Scientist: The target is a LysR family transcriptional regulator from Pseudomonas viridiflava: MINHPQHKKYFAMRRLNLNHLHTFSLVIAHGSFSAAAERLHLTQPAVSLQVRQLEDQLNLRLIERVGKRLKPTSAGGALLQHISRTAAVVEDTLL

The starting nanobody, numbered sequentially along its chain, is: QVQLQESGGGLVQAGGSLRLSCAASEHSIVIFAMGWFRQAPGKEREFVAAIRWASGRTYYADSVKGRFTISRDNAKRTQYLQMSSLKPEDTAVYYCAARPPLLFGLSEKSYDYWGQGTQVTVSS

Backbone model:
Amino acid sequence: MINHPQHKKYFAMRRLNLNHLHTFSLVIAHGSFSAAAERLHLTQPAVSLQVRQLEDQLNLRLIERVGKRLKPTSAGGALLQHISRTAAVVEDTLL
Amino acid sequence: QVQLQESGGGLVQAGGSLRLSCAASEHSIVIFAMGWFRQAPGKEREFVAAIRWASGRTYYADSVKGRFTISRDNAKRTQYLQMSSLKPEDTAVYYCAARPPLLFGLSEKSYDYWGQGTQVTVSS
């Protein structure tokens, strides 16, 4: 039995989900998945899944645990900086 | 978790200057938008100024434009509010606040983290 490469997932997952990006930013901002879940009115498993789906789509780890702390990886930190700059541009356009 | 601590408040004569500081406890603050709000006795808390940390883009309430300047020092994880040409109407408790990057607007409803406040009193 020969398995096939599953390239469909890469194609179908090329669109970034802004809700997943927002969830990721809140996990970092609040320092925990459960605190982000409370802010979003979601369960903690739902928040964890959204972050995992974002990481899988980008093929990057975005969050790491160092001891008792959650912190962004260097890729996660870079993504957050780009999100922040993009948000500033959008905000200026709406004024 | 982000914690914010204000300092630099006090009593100053009208026309004078003060610099408020707000130190953050966590390195992750560099992805936030930071701001200042103030509340005079008997009034609603109002927006004063904000800075998006990563881009350095600044925003001011009309009542303080040209007199107040917000800035940041990444190495110290600290934002500053330089207040000049102070008026008695600027008397208030000033609060430092922070919000995640994908929330928009200048409303206090967007800010999740708040300091305890520092009193600024401007005498005539």
């Amino acid at each position: 039995m020969i398995n096939h490469p599953q390239h469909k997932k890469y194609f179908a997952m090329r669109r970034l989900n802004l809700n997943h990006l927002h969830t990721f930013s809140l996990v970092i901002a609040h320092g925990s998945f459960s605190a982000a879940a409370e802010r979003l009115h979601l369960t903690q498993p739902a928040v964890s899944l959204q972050v995992r789906q974002l990481e899988d789509q980008l093929n990057l780890r975005l969050i790491e645990r160092v001891g008792k702390r959650l912190k962004p990886t260097s890729a996660g930190g870079a993504l957050l900086q780009h999100i922040s700059r993009t948000a500033a541009v959008v905000e200026d356009t709406l004024l | 978790q982000v914690q914010l601590q204000e300092s630099g408040g006090g009593l100053v004569q009208a026309g004078g200057s003060l610099r408020l500081s707000c130190a953050a406890s966590e390195h992750s603050i560099v992805i936030f938008a930071m701001g200042w709000f103030r509340q005079a006795p008997g009034k609603e808390r109002e927006f004063v100024a904000a800075i998006r940390w990563a881009s350095g883009r600044t925003y001011y309430a009309d009542s303080v434009k040209g007199r107040f300047t917000i800035s940041r020092d990444n190495a110290k994880r600290t934002q500053y509010l330089q207040m000049s040409s102070l008026k008695p109407e600027d008397t208030a408790v000033y609060y430092c606040a922070a919000r995640p990057p994908l929330l928009f607007g200048l409303s206090e409803k967007s800010y999740d983290y708040w300091g305890q406040g520092t009193q600024v009193t401007v005498s005539s």

Colleague: All the structures and effects here are computed predictions about the interface, not measurements.

Scientist: What happens with arginine in place of the binder's Leu103, in CDR3?

Colleague: Predicted binding is unchanged. Either side chain rests against the target's His22, although arginine brings a positive charge near the target's Arg39. Leucine stays.

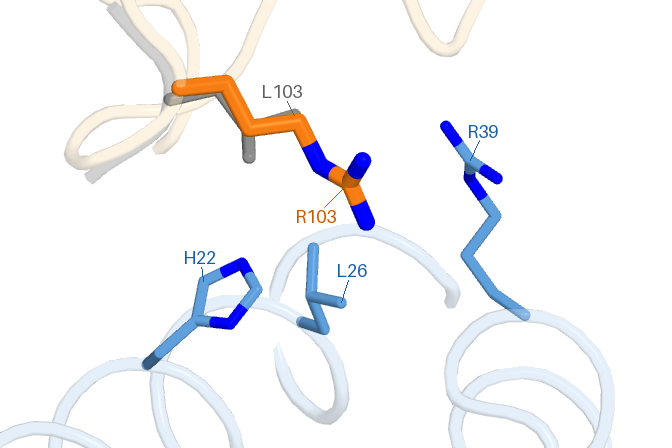
Arginine in place of Leu103 beside target His22, Leu26 and Arg39, with the old side chain gray, the new one orange and the target blue. These views use one predicted model apiece and draw its polar contacts as dashes; the text goes by what most predictions agree on, which may be fewer bonds.

Scientist: And valine in place of Arg99, in the same loop?

Colleague: That is predicted to be deleterious. Arginine forms a salt bridge with the target's Glu91, which a short, uncharged valine cannot supply, though valine's own placement is uncertain.

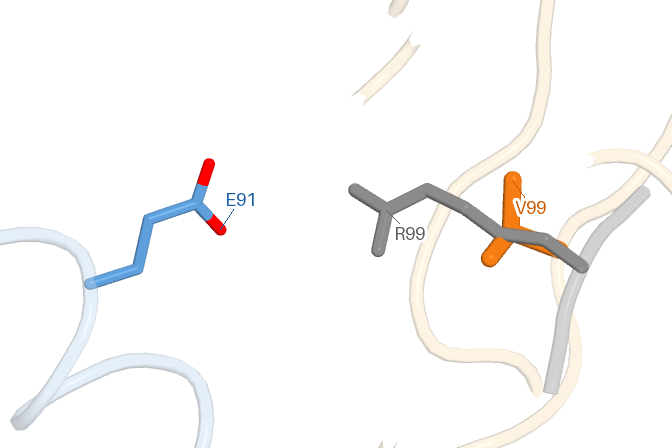
Valine in place of Arg99, with target Glu91.

Scientist: What about tryptophan in place of Tyr113, at the end of CDR3?

Colleague: It outperforms in silico and becomes the baseline. Both rings lie against the target's Ala29 and His30. Tyrosine's hydrogen bond to His30 disappears, so the broader ring surface probably more than compensates.

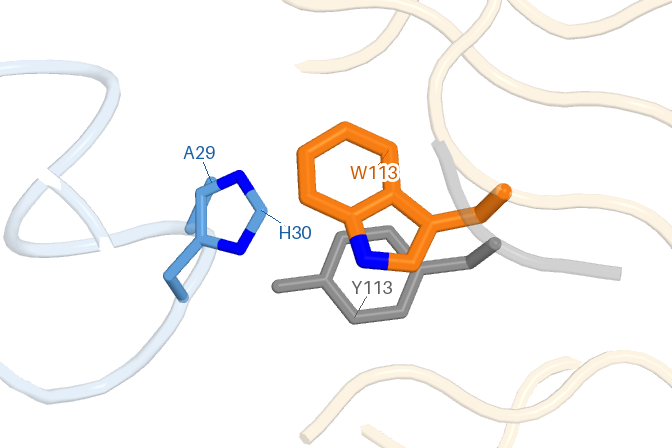
Tryptophan in place of Tyr113, with target Ala29 and His30.

Scientist: And histidine in place of that Trp113?

Colleague: The predicted effect is negative, so tryptophan stays. The smaller, more polar ring only grazes the target's Ala29 and His30, which suggests this patch rewards a large aromatic face.

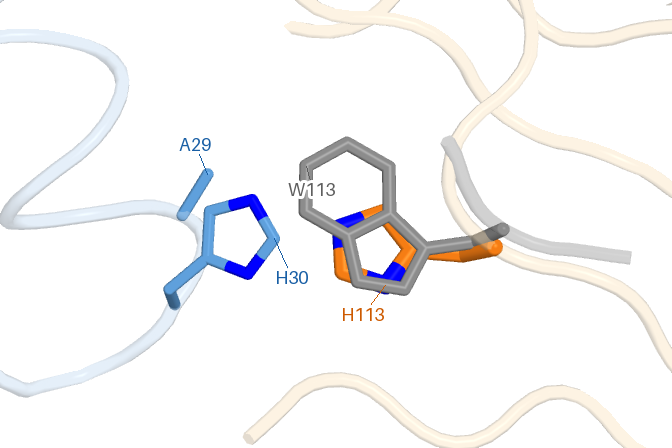
Histidine in place of Trp113, with target Ala29 and His30.

Scientist: How does glutamate in place of Lys109, in CDR3, fare?

Colleague: It is predicted to be neutral and is not adopted. Both residues hardly reach the target's Arg39, perhaps why reversing the charge matters so little. The binder's Gly105 also loses its backbone hydrogen bond to target Glu91.

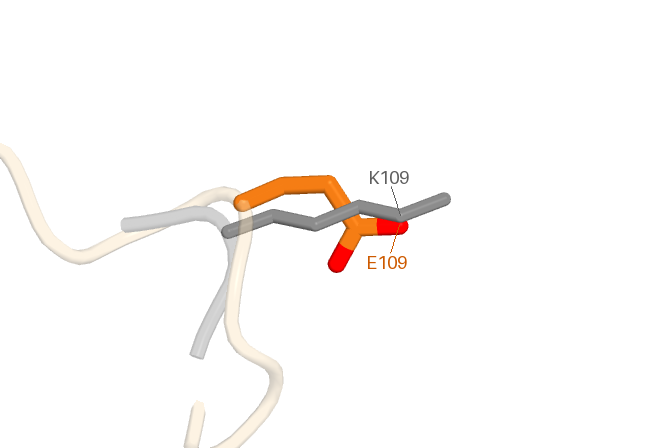
Glutamate in place of Lys109, with no target residue near enough to draw.

Scientist: What does tyrosine in place of Asp112, also in CDR3, do?

Colleague: Predicted binding holds level, and aspartate stays. The salt bridge to the target's Arg39 goes, but tyrosine packs against His22, Leu26 and Arg39, hydrogen-bonds to His22 and reaches Arg39 with a backbone hydrogen bond. That looks like an even trade.

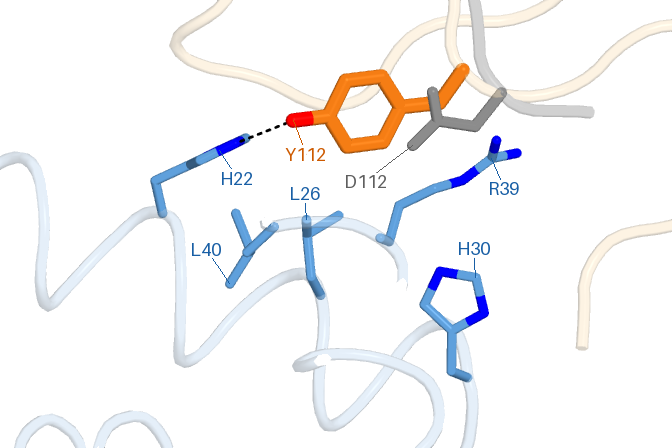
Tyrosine in place of Asp112, with target His22, Leu26, His30, Arg39 and Leu40.

Scientist: What about isoleucine in place of Arg99?

Colleague: This variant is expected to be a much weaker binder. Its side chain cannot be placed reliably, but like valine it has no charge to offer the target's Glu91, and the missing salt bridge is a likely cause.

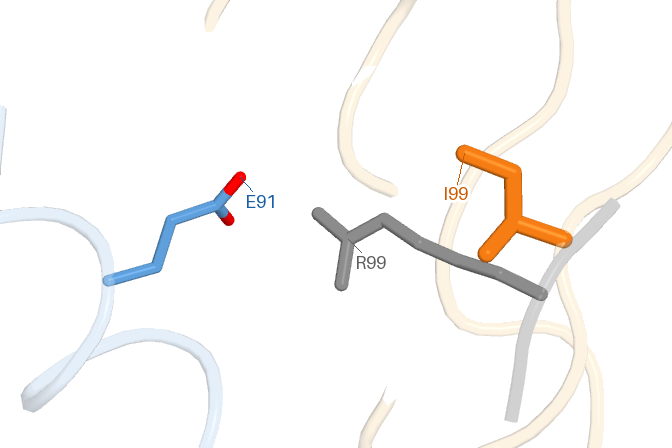
Isoleucine in place of Arg99, with target Glu91.

Scientist: In CDR2, what about serine in place of Arg57?

Colleague: The predicted effect is neutral. Arginine packs against the target's Asp92 and pairs with its charge, while serine makes no lasting contact. This salt bridge seems dispensable, though the baseline keeps it.

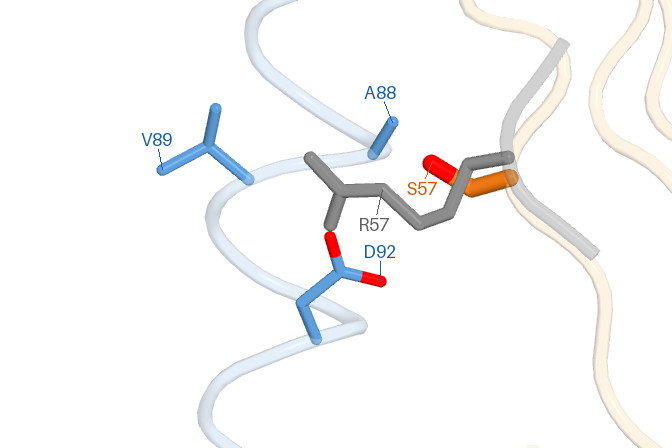
Serine in place of Arg57, with target Ala88, Val89 and Asp92.

Scientist: And lysine in place of Arg52, in that loop?

Colleague: Predicted binding is about the same, so arginine remains. Lysine gives up packing on the target's Ala87 and Ala88, but keeps the salt bridge to Glu91 and adds one to Asp92. CDR3 loses some packing while binder Val30 meets target Ile28. Either positive residue appears to suit this acidic patch.

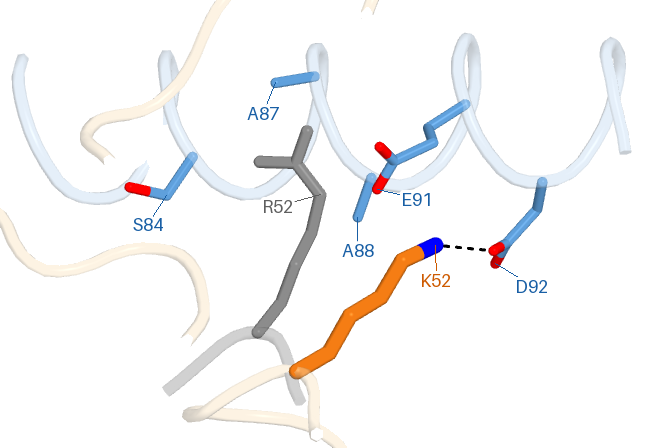
Lysine in place of Arg52, with target Ser84, Ala87, Ala88, Glu91 and Asp92.

Scientist: In CDR1, what comes of leucine in place of Phe32?

Colleague: It performs much like the baseline in silico and is set aside. Phenylalanine sits on the target's Ala29, whereas leucine only brushes Ser84, Ala87, Ala88 and Glu91. The binder shifts, and contacts gained elsewhere may offset those lost.

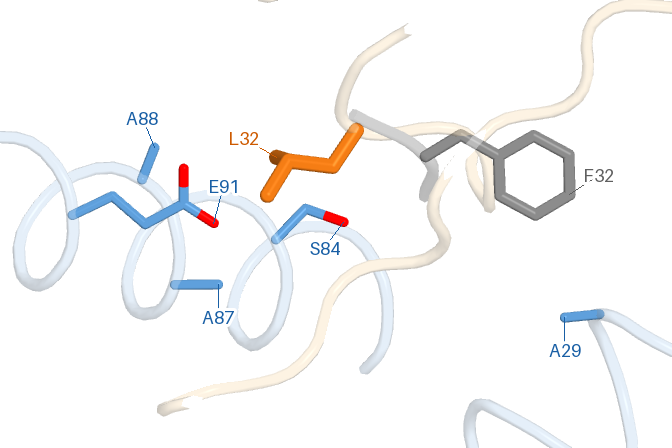
Leucine in place of Phe32, with target Ala29, Ser84, Ala87, Ala88 and Glu91.

Scientist: And next door, methionine in place of Ile31?

Colleague: Predicted binding is greatly improved, making this the new baseline. Isoleucine touches the target's Ala29 and Leu80. Methionine keeps those, extends to Ser25 and Ile28, and hydrogen-bonds through its backbone to Ser84, while binder Val30 gains contact with target Gln81. A long, flexible side chain probably fills this largely nonpolar site better than a branched one.

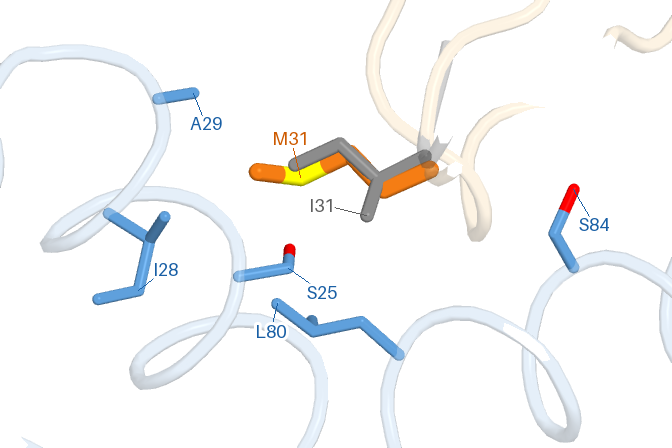
Methionine in place of Ile31, with target Ser25, Ile28, Ala29, Leu80 and Ser84.

Scientist: What about histidine in place of Arg99?

Colleague: It is predicted to be strongly deleterious. Shorter and mostly uncharged, histidine loses the salt bridge to the target's Glu91 and finds no stable partner. A new bridge from binder Glu26 to target Arg69 does not rescue it. As with valine and isoleucine, arginine's reach and charge seem to be what is missing.

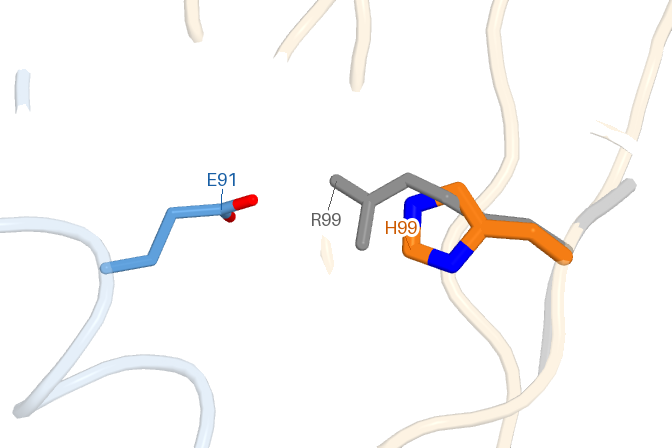
Histidine in place of Arg99, with target Glu91.

Scientist: And threonine in place of Asp112?

Colleague: That underperforms in silico. Threonine still touches the target's Arg39 but forms no salt bridge, and binder Tyr59 loses its hydrogen bond to target Glu91. Despite some added packing elsewhere in CDR3, threonine apparently cannot compensate as tyrosine does.

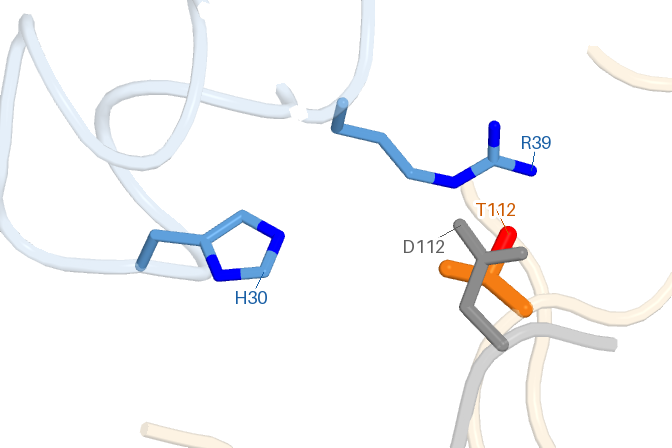
Threonine in place of Asp112, with target His30 and Arg39.

Scientist: How about arginine in place of Phe104, in CDR3?

Colleague: Predicted binding is sharply reduced. Phenylalanine covers the target's Ala87, Val90, Glu91 and Leu94, while arginine holds no consistent contact. The binder moves, pulling its Met31 off target Ile28 and Ala29. The ring probably anchors the loop on a mostly hydrophobic surface that suits a charge poorly.

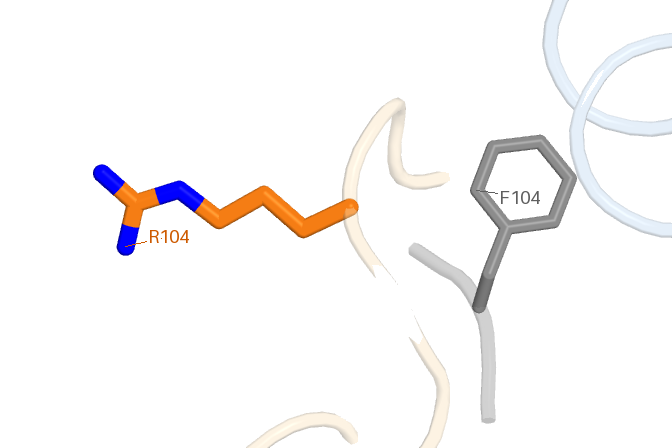
Arginine in place of Phe104, with the old binder overlaid on the new pose and no target residue near enough to draw.

Scientist: And arginine in place of nearby Leu102?

Colleague: The variant is expected to be a weaker binder. Leucine nestles against the target's Leu21, His22 and Ile83; arginine keeps only His22 and approaches the like-charged Arg39. The pose again shifts at the expense of binder Met31. Since that charge is tolerated at position 103, lost hydrophobic packing may matter more than repulsion.

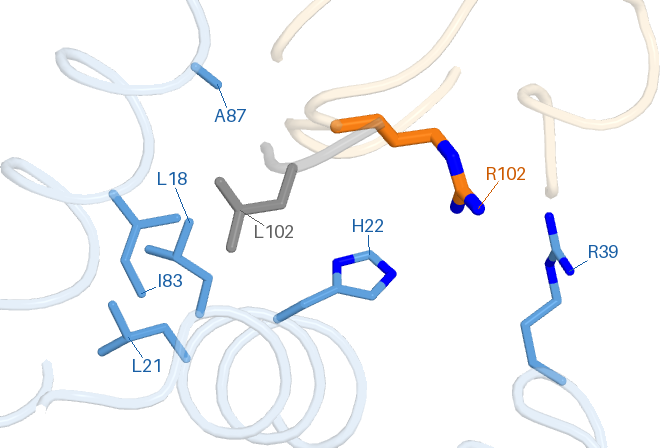
Arginine in place of Leu102, with target Leu18, Leu21, His22, Arg39, Ile83 and Ala87.

Scientist: What does methionine in place of Glu26, in CDR1, do?

Colleague: The substitution is predicted to be beneficial and joins the baseline. Neither residue touches the target consistently, so the contacts do not explain the gain.

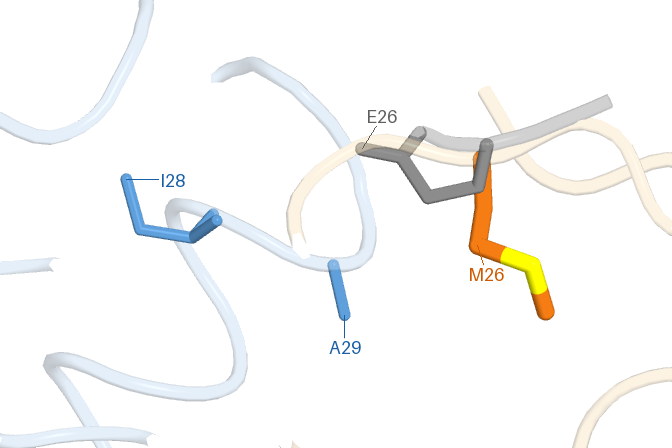
Methionine in place of Glu26, with target Ile28 and Ala29.

Scientist: And tyrosine in place of Met31?

Colleague: The predicted effect is strongly negative, and methionine stays. Tyrosine lies against the target's Gly77, Leu80 and Gln81, abandoning Ser25, Ile28, Ala29 and the backbone hydrogen bond to Ser84. Binder Val30 also leaves Gln81. The rigid ring presumably cannot fit where methionine does.

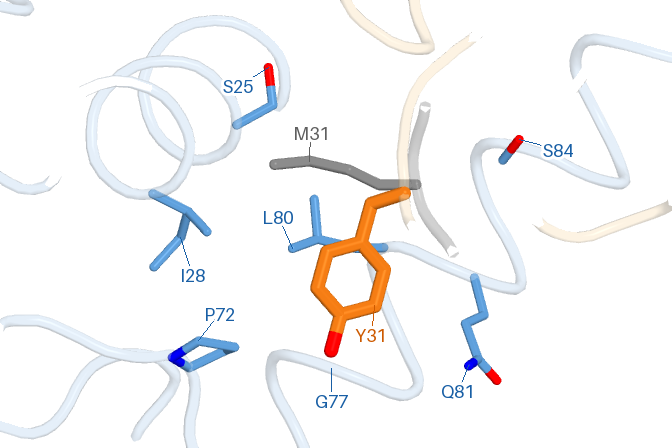
Tyrosine in place of Met31, with target Ser25, Ile28, Pro72, Gly77, Leu80, Gln81 and Ser84.

Scientist: Which design comes out best overall?

Colleague: The one carrying Met26, Met31 and Trp113, which has a confidently modelled interface and is expected to be a much stronger binder than the start: QVQLQESGGGLVQAGGSLRLSCAASMHSIVMFAMGWFRQAPGKEREFVAAIRWASGRTYYADSVKGRFTISRDNAKRTQYLQMSSLKPEDTAVYYCAARPPLLFGLSEKSYDWWGQGTQVTVSS

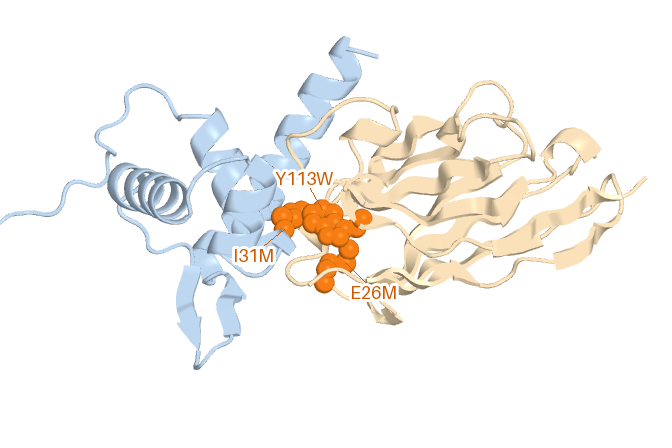
The final complex, with the target pale blue, the binder pale orange and the side chains that differ from the start as orange spheres.

Scientist: So what does this target want from a binder?

Colleague: The predictions favor well-fitted nonpolar side chains on its helices: flexible methionine at binder position 31 against target Ile28, Ala29 and Leu80, leucine at 102 against Leu21 and Ile83, phenylalanine at 104 over Ala87 and Val90, and tryptophan at 113 on Ala29 and His30. They also favor arginine at 99 for the target's Glu91, and at 112 either aspartate for Arg39 or a tyrosine that compensates with other contacts. Methionine is preferred to glutamate at 26, for unclear reasons, and binder positions 32, 52, 57, 103 and 109 tolerate the substitutions tried. The predictions argue against replacing Arg99 with a shorter uncharged residue, and against arginine at 102 or 104, tyrosine at 31, threonine at 112 and histidine at 113.